# Fitting a Minibinder to a Protochlamydia Acyltransferase

The surface this binder covers is mostly helical and hydrophobic, rich in phenylalanine and leucine, with neighboring loops and a short stretch of strand. It belongs to a phospholipid/glycerol acyltransferase domain-containing protein from Protochlamydia. The binder is a 70-residue miniprotein that meets it with two helices and an N-terminal loop.

Target sequence: MNPLYRFSNFILRLGFRFFYHFRLFGKENLPTGKSILAPNHTSLMDPPLMMRTTWPEEVHFLAHTHLFTFFSKTLLKAFNAHPTKDLHSFRVLQQLLCQDKKVVIFPEGGISRTGELIPFHTGLARLALRTRSPIIPTYISGTFQAWPRTHSFPSFGHPIVCVFGKPIAIEPFLKSNAKEASQELTTVVRHKIEALKQWSDNGCIGNIPS

Starting binder sequence: SIYDKITPEDRAEAREIFIKIFKVYIKIIEVRDKLLNGDSDDKEKLEKELARLLRKFARLVREFARVVRR

This is the structural model for those sequences.
């Protein structure tokens, strides 16, 4: 494990523990190693939250090169943020998956400005099929209220929920036309995340939707 | 949550201390990066600065813990 990632994760665990009402569900659904975590995206807090929730396993992200003009290269490297000019180009993440690493891809392709789910791109599904990687549908609640895109600083005291759904196996999709398989898998990922959202909105009661 | 168990005044103080902790953390990362990737001309100076920052970090974490336990 990168020592800077470990140190950074300690800071994140401290912050989330003392400044938010944080609840984590479905950690048992995470396989060891190669997998794609697919959370919704409403806040700059979402990558740090994913680092916190997956501890002690490392996760890796893409970050647009614009963020490297605002944040130091050393800080972004400590967060396993890989620079790219194109957030839809997954060559670096493909290499990491082939090395049995865990990656996070936001299927929305950007931060929702309203806090609601926006349309999903098919690139995540295409990568999962190419690398034969399971997809972990993930729902994050509360980070929009804590730090929406329109605010320079986060506010504290908000309830935050992260829920991992059951892994989506990609094997049922391998026999379809590649474009159709990617579209079908994207629809399944969307459906699973919507079910997690409803479960979270209803108070996190009962079994996590499968 | 520990957040709900402390007064609003103590929450504000804890926030200020955490901001200082984060600033020191950034400096620690930057100094360590210079030690690993830079020329050795300033190595002793950078090692002394890193030790100073680590001591400051430890003091701030203890101060933070004291405030949130009130």
């Amino acid at each position: 494990m990168n020592p800077l990632y470990r140190f950074s994760n300690f800071i994140l665990r401290l912050g989330f523990r003392f400044f938010y009402h944080f609840r984590l569900f479905g950690k048992e659904n995470l396989p060891t190693g190669k997998s794609i975590l697919a959370p919704n995206h409403t806040s700059l807090m979402d990558p740090p939250l994913m680092m916190r929730t997956t501890w002690p396993e490392e996760v890796h992200f893409l970050a647009h090169t614009h963020l490297f003009t605002f944040f130091s290269k050393t800080l972004l490297k400590a967060f396993n943020a890989h620079p790219t000019k194109d957030l839809h180009s997954f060559r670096v993440l493909q290499q990491l998956l082939c090395q049995d690493k865990k990656v996070v891809i936001f299927p929305e392709g950007g931060i929702s400005r309203t806090g609601e789910l926006i349309p999903f791109h098919t690139g995540l599904a295409r990568l999962a099929l190419r690398t034969r990687s399971p997809i972990i549908p993930t729902y994050i609640s509360g980070t929009f209220q804590a730090w929406p895109r329109t605010h320079s600083f986060p506010s504290f005291g908000h309830p935050i929920v992260c829920v991992f759904g059951k892994p989506i196996a990609i094997e049922p999709f391998l026999k379809s036309n590649a474009k159709e398989a990617s579209q079908e898998l994207t629809t399944v990922v969307r459906h699973k995340i919507e079910a997690l959202k409803q479960w979270s909105d209803n108070g996190c009661i009962g079994n996590i939707p499968s | 949550s520990i957040y709900d168990k402390i007064t609003p005044e103590d929450r504000a103080e804890a926030r200020e201390i955490f901001i200082k902790i984060f600033k020191v953390y950034i400096k620690i990362i930057e100094v360590r990066d210079k030690l690993l990737n830079g020329d050795s001309d300033d190595k002793e100076k950078l090692e002394k600065e890193l030790a100073r920052l680590l001591r400051k970090f430890a003091r701030l974490v203890r101060e933070f813990a004291r405030v949130v336990r009130r």

All structures and binding outcomes here are computed, not measured. Each round edits the working design, meaning the best design so far, and is judged against it.

## Round 1: F18Y/D33E

The predicted interaction with the target benefits from F18Y/D33E. In helix 1, binder Phe18 rests against target Leu14, Gly15 and Phe19. Tyrosine keeps those contacts, packs on target Ile11 and hydrogen-bonds to its backbone. Binder Asp33 only grazes target Thr74, whereas the longer glutamate packs against it and forms a salt bridge with target Lys77. Either edit could account for the gain, and both are carried forward.

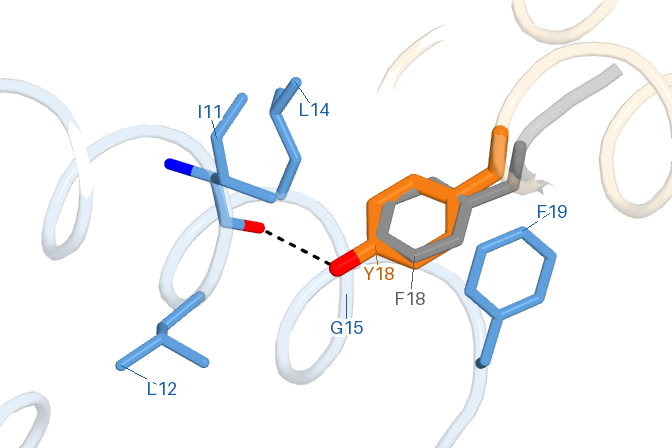
F18Y, with the old side chain in gray, the new one in orange, and target Ile11, Leu14, Gly15 and Phe19 in blue. These views use one predicted model apiece and draw its polar contacts as dashes; the description keeps to bonds found in a majority of the models.

## Round 2: R32A/F64Y

The R32A/F64Y variant seems, in the model, to bind less strongly than the working design. Binder Arg32 lightly touches target Pro3 and Leu4, while Phe64, in helix 2, lies against target Phe18 and Phe19. A hydroxyl may be unwelcome among those rings, but the variant has no reliable pose and the edits cannot be separated. Neither is kept.

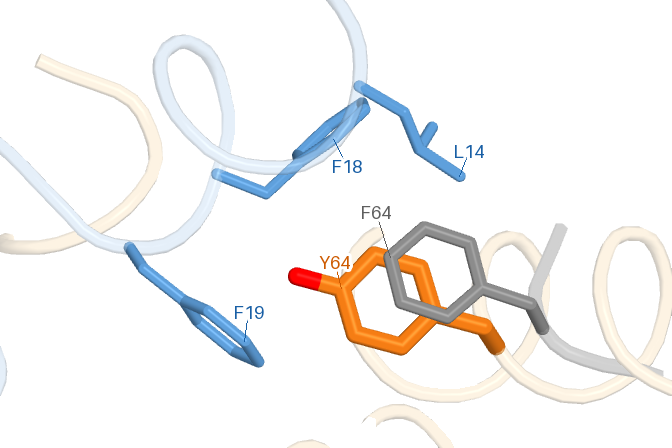
F64Y beside target Leu14, Phe18 and Phe19.

## Round 3: I29F

Bearing I29F, the binder is predicted to bind far less strongly. Ile29, in helix 1, packs against target Leu4 and Thr74. The variant cannot be placed with confidence, so crowding by the larger, rigid ring is only an inference. Isoleucine stays.

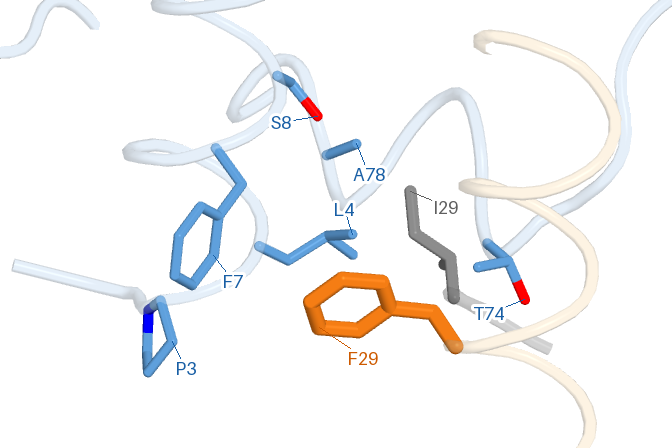
I29F among target Leu4, Phe7, Ser8 and Thr74.

## Round 4: I26V

Against the target, I26V is computed to perform on par with the working design. Binder Ile26 reaches target Leu75 from helix 1, while valine, one carbon shorter, makes no lasting contact. That contact appears dispensable, but removing it brings no advantage, and Ile26 remains.

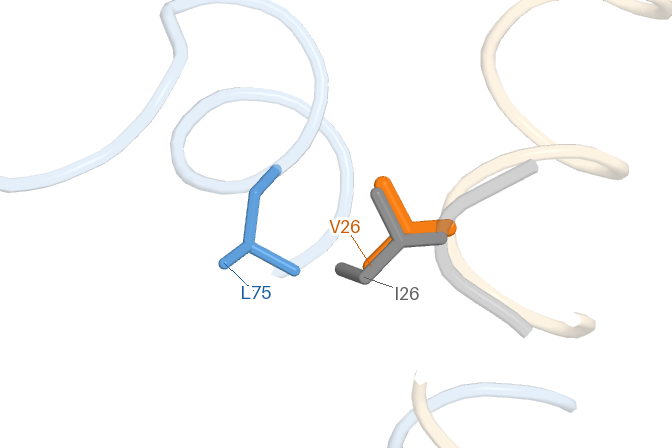
I26V near target Leu75.

## Round 5: I2D/Y18Q

With I2D/Y18Q, the binder likely ranks alongside the working design in predicted binding. The pose, however, shifts. Binder Gln18 leaves the tyrosine's site by target Ile11, packing on target Phe19, Ser155 and Phe156 and hydrogen-bonding to target Tyr20 and the Phe156 backbone. In the binder's loop, Ile2 lies on target Phe18, whereas Asp2 just brushes target His21. The new contacts may offset the lost ones. Neither edit is adopted.

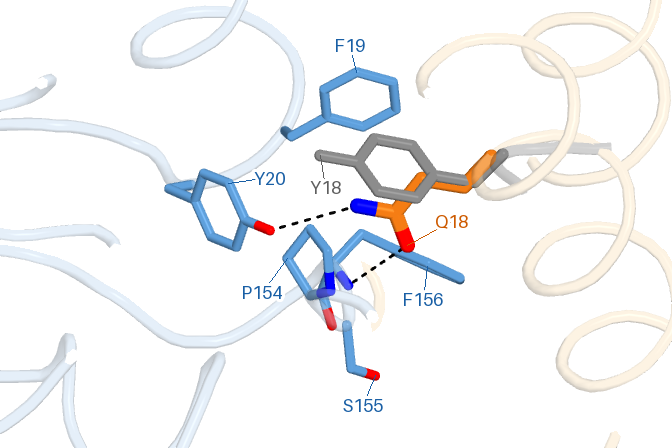
Y18Q, with the old binder laid onto the new pose, near target Phe19, Tyr20, Ser155 and Phe156.

## Round 6: D4S/R11F

The prediction for D4S/R11F is reduced affinity. Binder Arg11, in helix 1, scarcely reaches target Phe19, and phenylalanine there packs on both Phe19 and Phe156 of the target. Binder Ser4 gives up the aspartate's slight contact with target His21. Elsewhere, binder Tyr3 leaves target Gly157, and binder Glu33 loses its salt bridge. These losses may outweigh the added aromatic packing, and both edits are dropped.

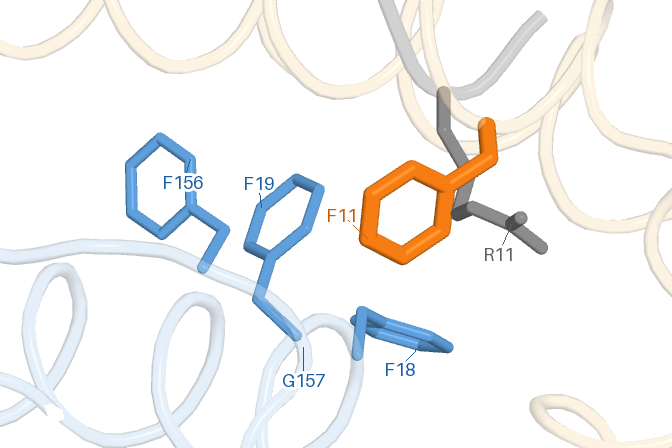
R11F with target Phe18, Phe19, Phe156 and Gly157.

## Round 7: V68L

The modelled interaction suffers with V68L. Binder Val68, near the end of helix 2, sits against target Phe18. Leucine is also hydrophobic but reaches farther and may fit less well, though there is no dependable pose to show it. Valine is retained.

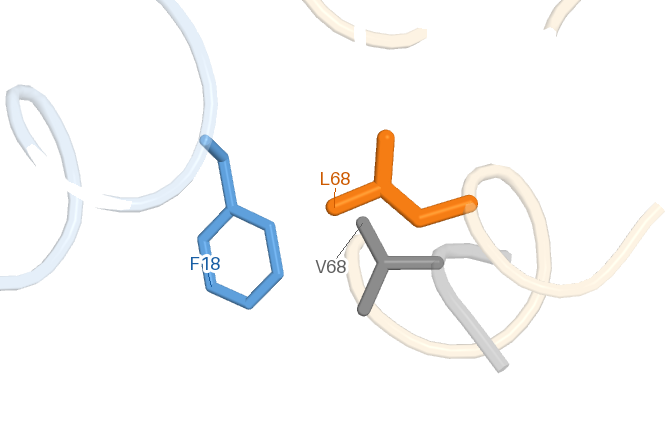
V68L beside target Phe18.

## Round 8: I29Y

It seems from the prediction that I29Y binds far less strongly than the working design. No trustworthy pose shows what replaces the packing of binder Ile29 on target Leu4 and Thr74. Since phenylalanine also fares badly, the ring is a likelier cause than the hydroxyl. The edit is discarded.

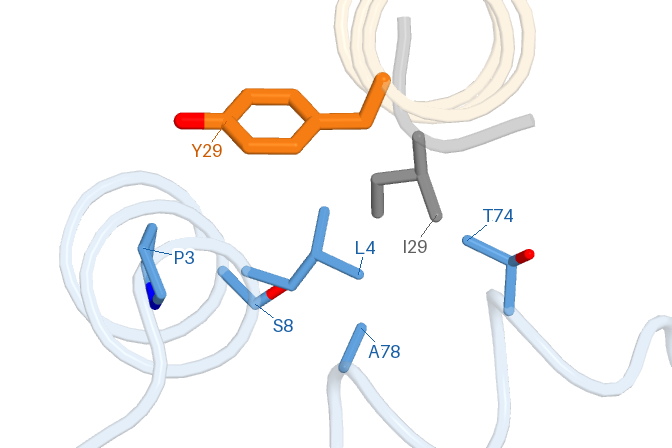
I29Y among target Leu4, Ser8, Thr74 and Ala78.

## Round 9: V68I

Bearing V68I, the binder is expected to bind less strongly. Isoleucine preserves the β-branching of the valine that meets target Phe18, yet its pose is uncertain. Both replacements tried here add a carbon, which suggests a limit on size. Binder Val68 stays.

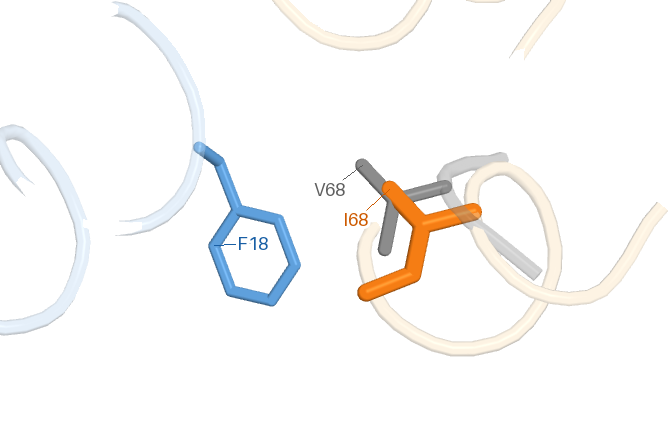
V68I beside target Phe18.

## Round 10: R32L

Against the target, R32L is predicted to perform better than the working design. Binder Arg32 skims target Pro3 and Leu4, and leucine skims only Leu4. Binder Val61 gains packing on target Phe10, while binder Ile29 loses target Leu4 and the salt bridge to target Lys77 disappears. An uncharged side chain may suit this nonpolar patch, but the contacts do not clearly explain the gain. Leu32 joins the working design.

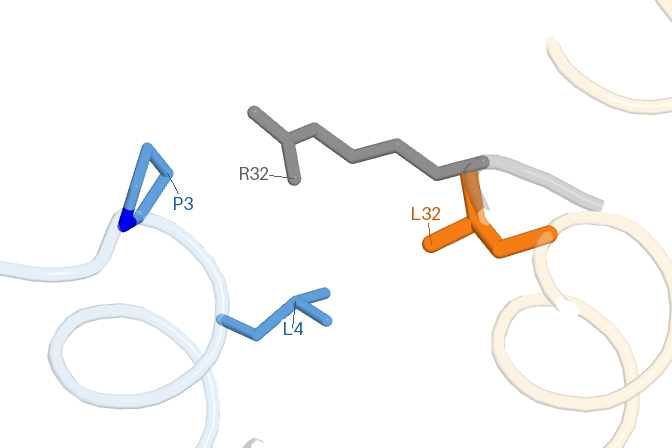
R32L near target Pro3 and Leu4.

## Round 11: F22L

With F22L, the binder likely ranks above the working design in computed binding. At this helix 1 position, phenylalanine and leucine both make only glancing contact with target Ile11, so the contacts leave the improvement unexplained. Leu22 is carried forward.

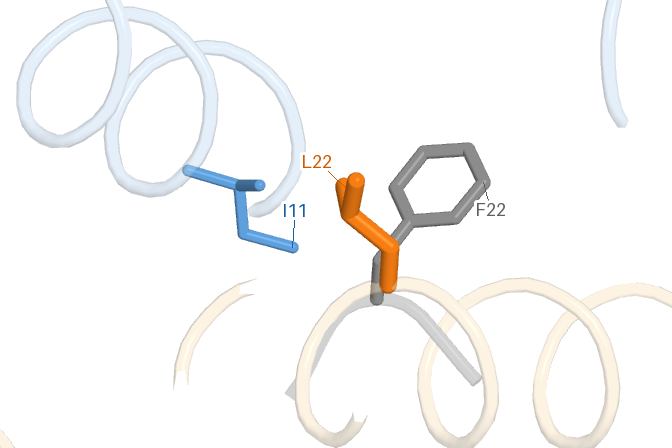
F22L near target Ile11.

## Round 12: A14I/F64L

The prediction for A14I/F64L is greatly reduced affinity. Binder Ala14, in helix 1, touches target Phe19, and isoleucine reaches target Phe18 as well. Binder Phe64 packs on both rings, but Leu64 leaves them and rests on target Leu14. Lost aromatic packing is a plausible cause, although the bulkier Ile14 could contribute. Both edits are set aside.

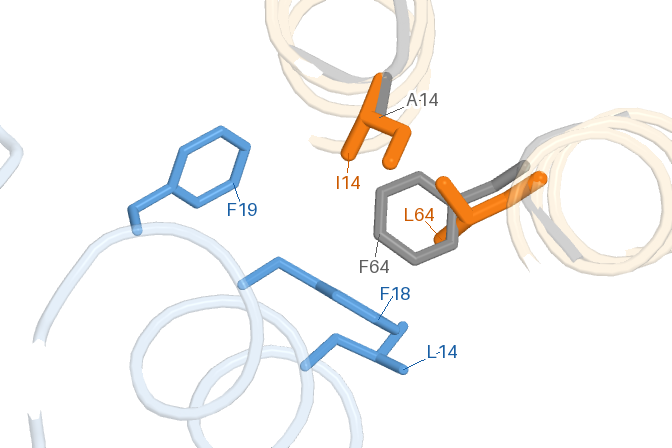
F64L and A14I with target Leu14, Phe18 and Phe19.

## Round 13: L22H

The predicted interaction suffers badly with L22H. Histidine packs on target Ile11, which leucine hardly touches, but binder Arg11 loses target Phe19 and binder Leu32 loses target Leu4. Pressing a polar ring against a hydrocarbon side chain may cost hydration without supplying a hydrogen bond in return. Leucine remains.

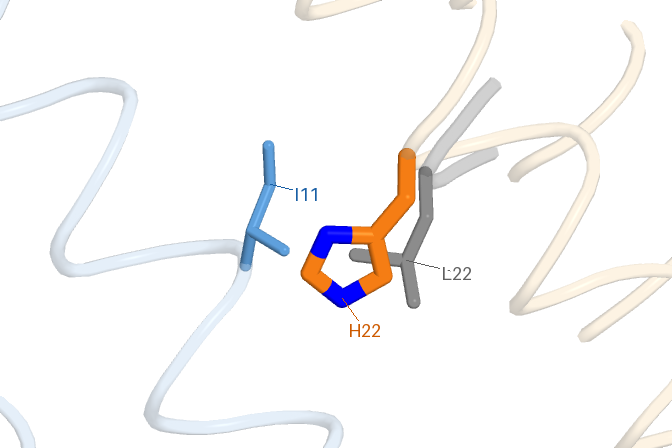
L22H near target Ile11.

## Round 14: S1Y

The S1Y variant appears in the model to bind less strongly than the working design. Binder Ser1 lies loosely by target Tyr20, His21 and Phe22. Tyrosine packs on target His21 and Arg23 and hydrogen-bonds to the latter, while binder Arg11 parts from target Phe19. This trade does not obviously explain the decline. Serine is kept.

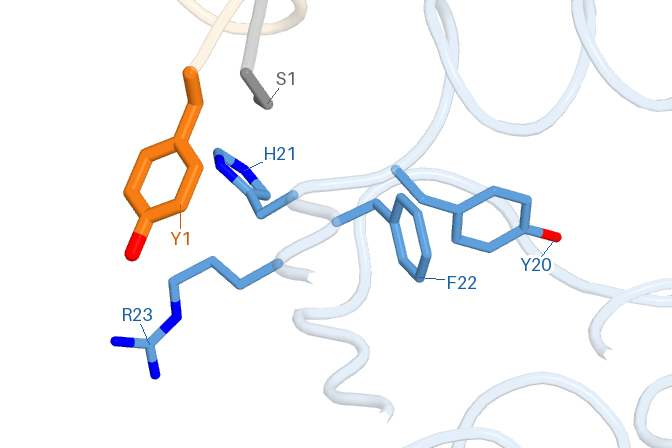
S1Y with target Tyr20, His21, Phe22 and Arg23.

## Round 15: Y18A

Bearing Y18A, the binder is predicted to bind much less strongly. Alanine retains neither the tyrosine's hydrogen bond nor its packing on target Ile11, Leu14, Gly15 and Phe19. The pose shifts, and the binder's loop loses contacts with target Arg17, Phe19 and Tyr20. Unlike glutamine in round 5, alanine finds no steady contacts of its own, which may explain the difference. Tyr18 stays.

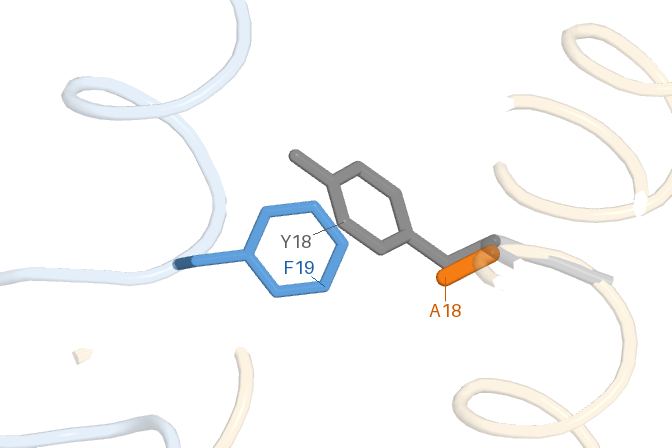
Y18A, with the old binder laid onto the new pose, near target Phe19.

## Round 16: I2D/I28V

Against the target, I2D/I28V is computed to outperform the working design. Like Ile2, binder Asp2 packs on target Arg17 and Phe18, but it adds a salt bridge and a backbone-to-backbone hydrogen bond with Arg17. Binder Ser1 now hydrogen-bonds to the backbone of target Tyr20 and Phe22. In helix 1, Val28 only grazes target Phe7, on which Ile28 packs. A better anchored loop is the likely benefit, though neither edit is tested alone. Both are adopted.

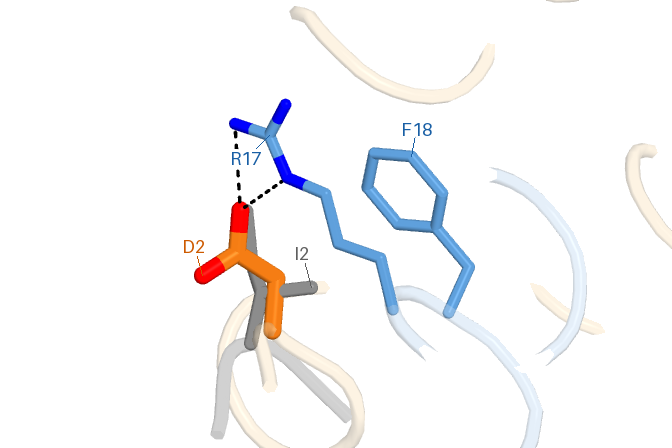
I2D beside target Arg17 and Phe18.

## Round 17: S1F/Y3H

With S1F/Y3H, the binder likely ranks far below the working design in predicted binding. Binder Phe1 packs on target Arg17 and Phe18 but forfeits the serine's hydrogen bonds. Binder Tyr3 bonds to the backbone of target Arg17 and lies against target Phe19, Tyr20, His21 and Gly157, whereas His3 merely brushes target Phe18 and Tyr20. Binder Asp2 also loses its packing and backbone hydrogen bond, suggesting that the pair loosens the whole loop. Neither edit is kept.

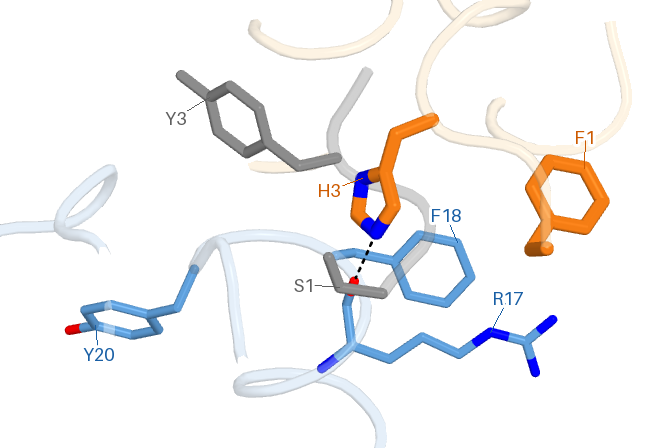
Y3H and S1F, with the old binder laid onto the new pose, near target Arg17, Phe18 and Tyr20.

## The resulting design

The best design is that of round 16, carrying I2D/F18Y/F22L/I28V/R32L/D33E. It is predicted to bind far better than the start, and its interface is modelled with confidence.

Final binder sequence: SDYDKITPEDRAEAREIYIKILKVYIKVIEVLEKLLNGDSDDKEKLEKELARLLRKFARLVREFARVVRR

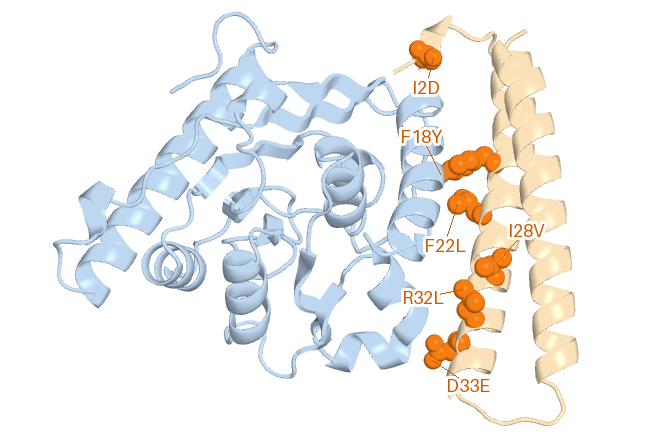
The final complex, with the target in pale blue, the binder in pale orange and side chains that differ from the start as orange spheres.

## What this target wants from a binder

The predictions favor an aromatic center. Binder Tyr18 covers target Ile11, Leu14, Gly15 and Phe19 while hydrogen-bonding to the backbone, and binder Phe64 meets target Phe18 and Phe19. Binder Tyr25 and Phe57 both cover target Phe7 and Ile11, though neither is varied here.

Around this center, the favored binder side chains are aliphatic: leucine at 22 and 32, isoleucine at 29 and valine at 68. Polar contacts suit the margins, where binder Ser1 bonds to the target backbone, binder Asp2 pairs with target Arg17 and binder Glu33 reaches target Thr74. Binder Tyr3 supplies broad packing for the loop.

The predictions disfavor aromatic rings at binder position 29, extra bulk at 68 or 1, histidine at 22 and truncation to alanine at 18. Replacing binder Tyr3 or Phe64 also looks risky, though that evidence comes only from paired edits. Added contact is not enough by itself, since several variants gain packing at the edited position, lose it elsewhere and are predicted to bind less well.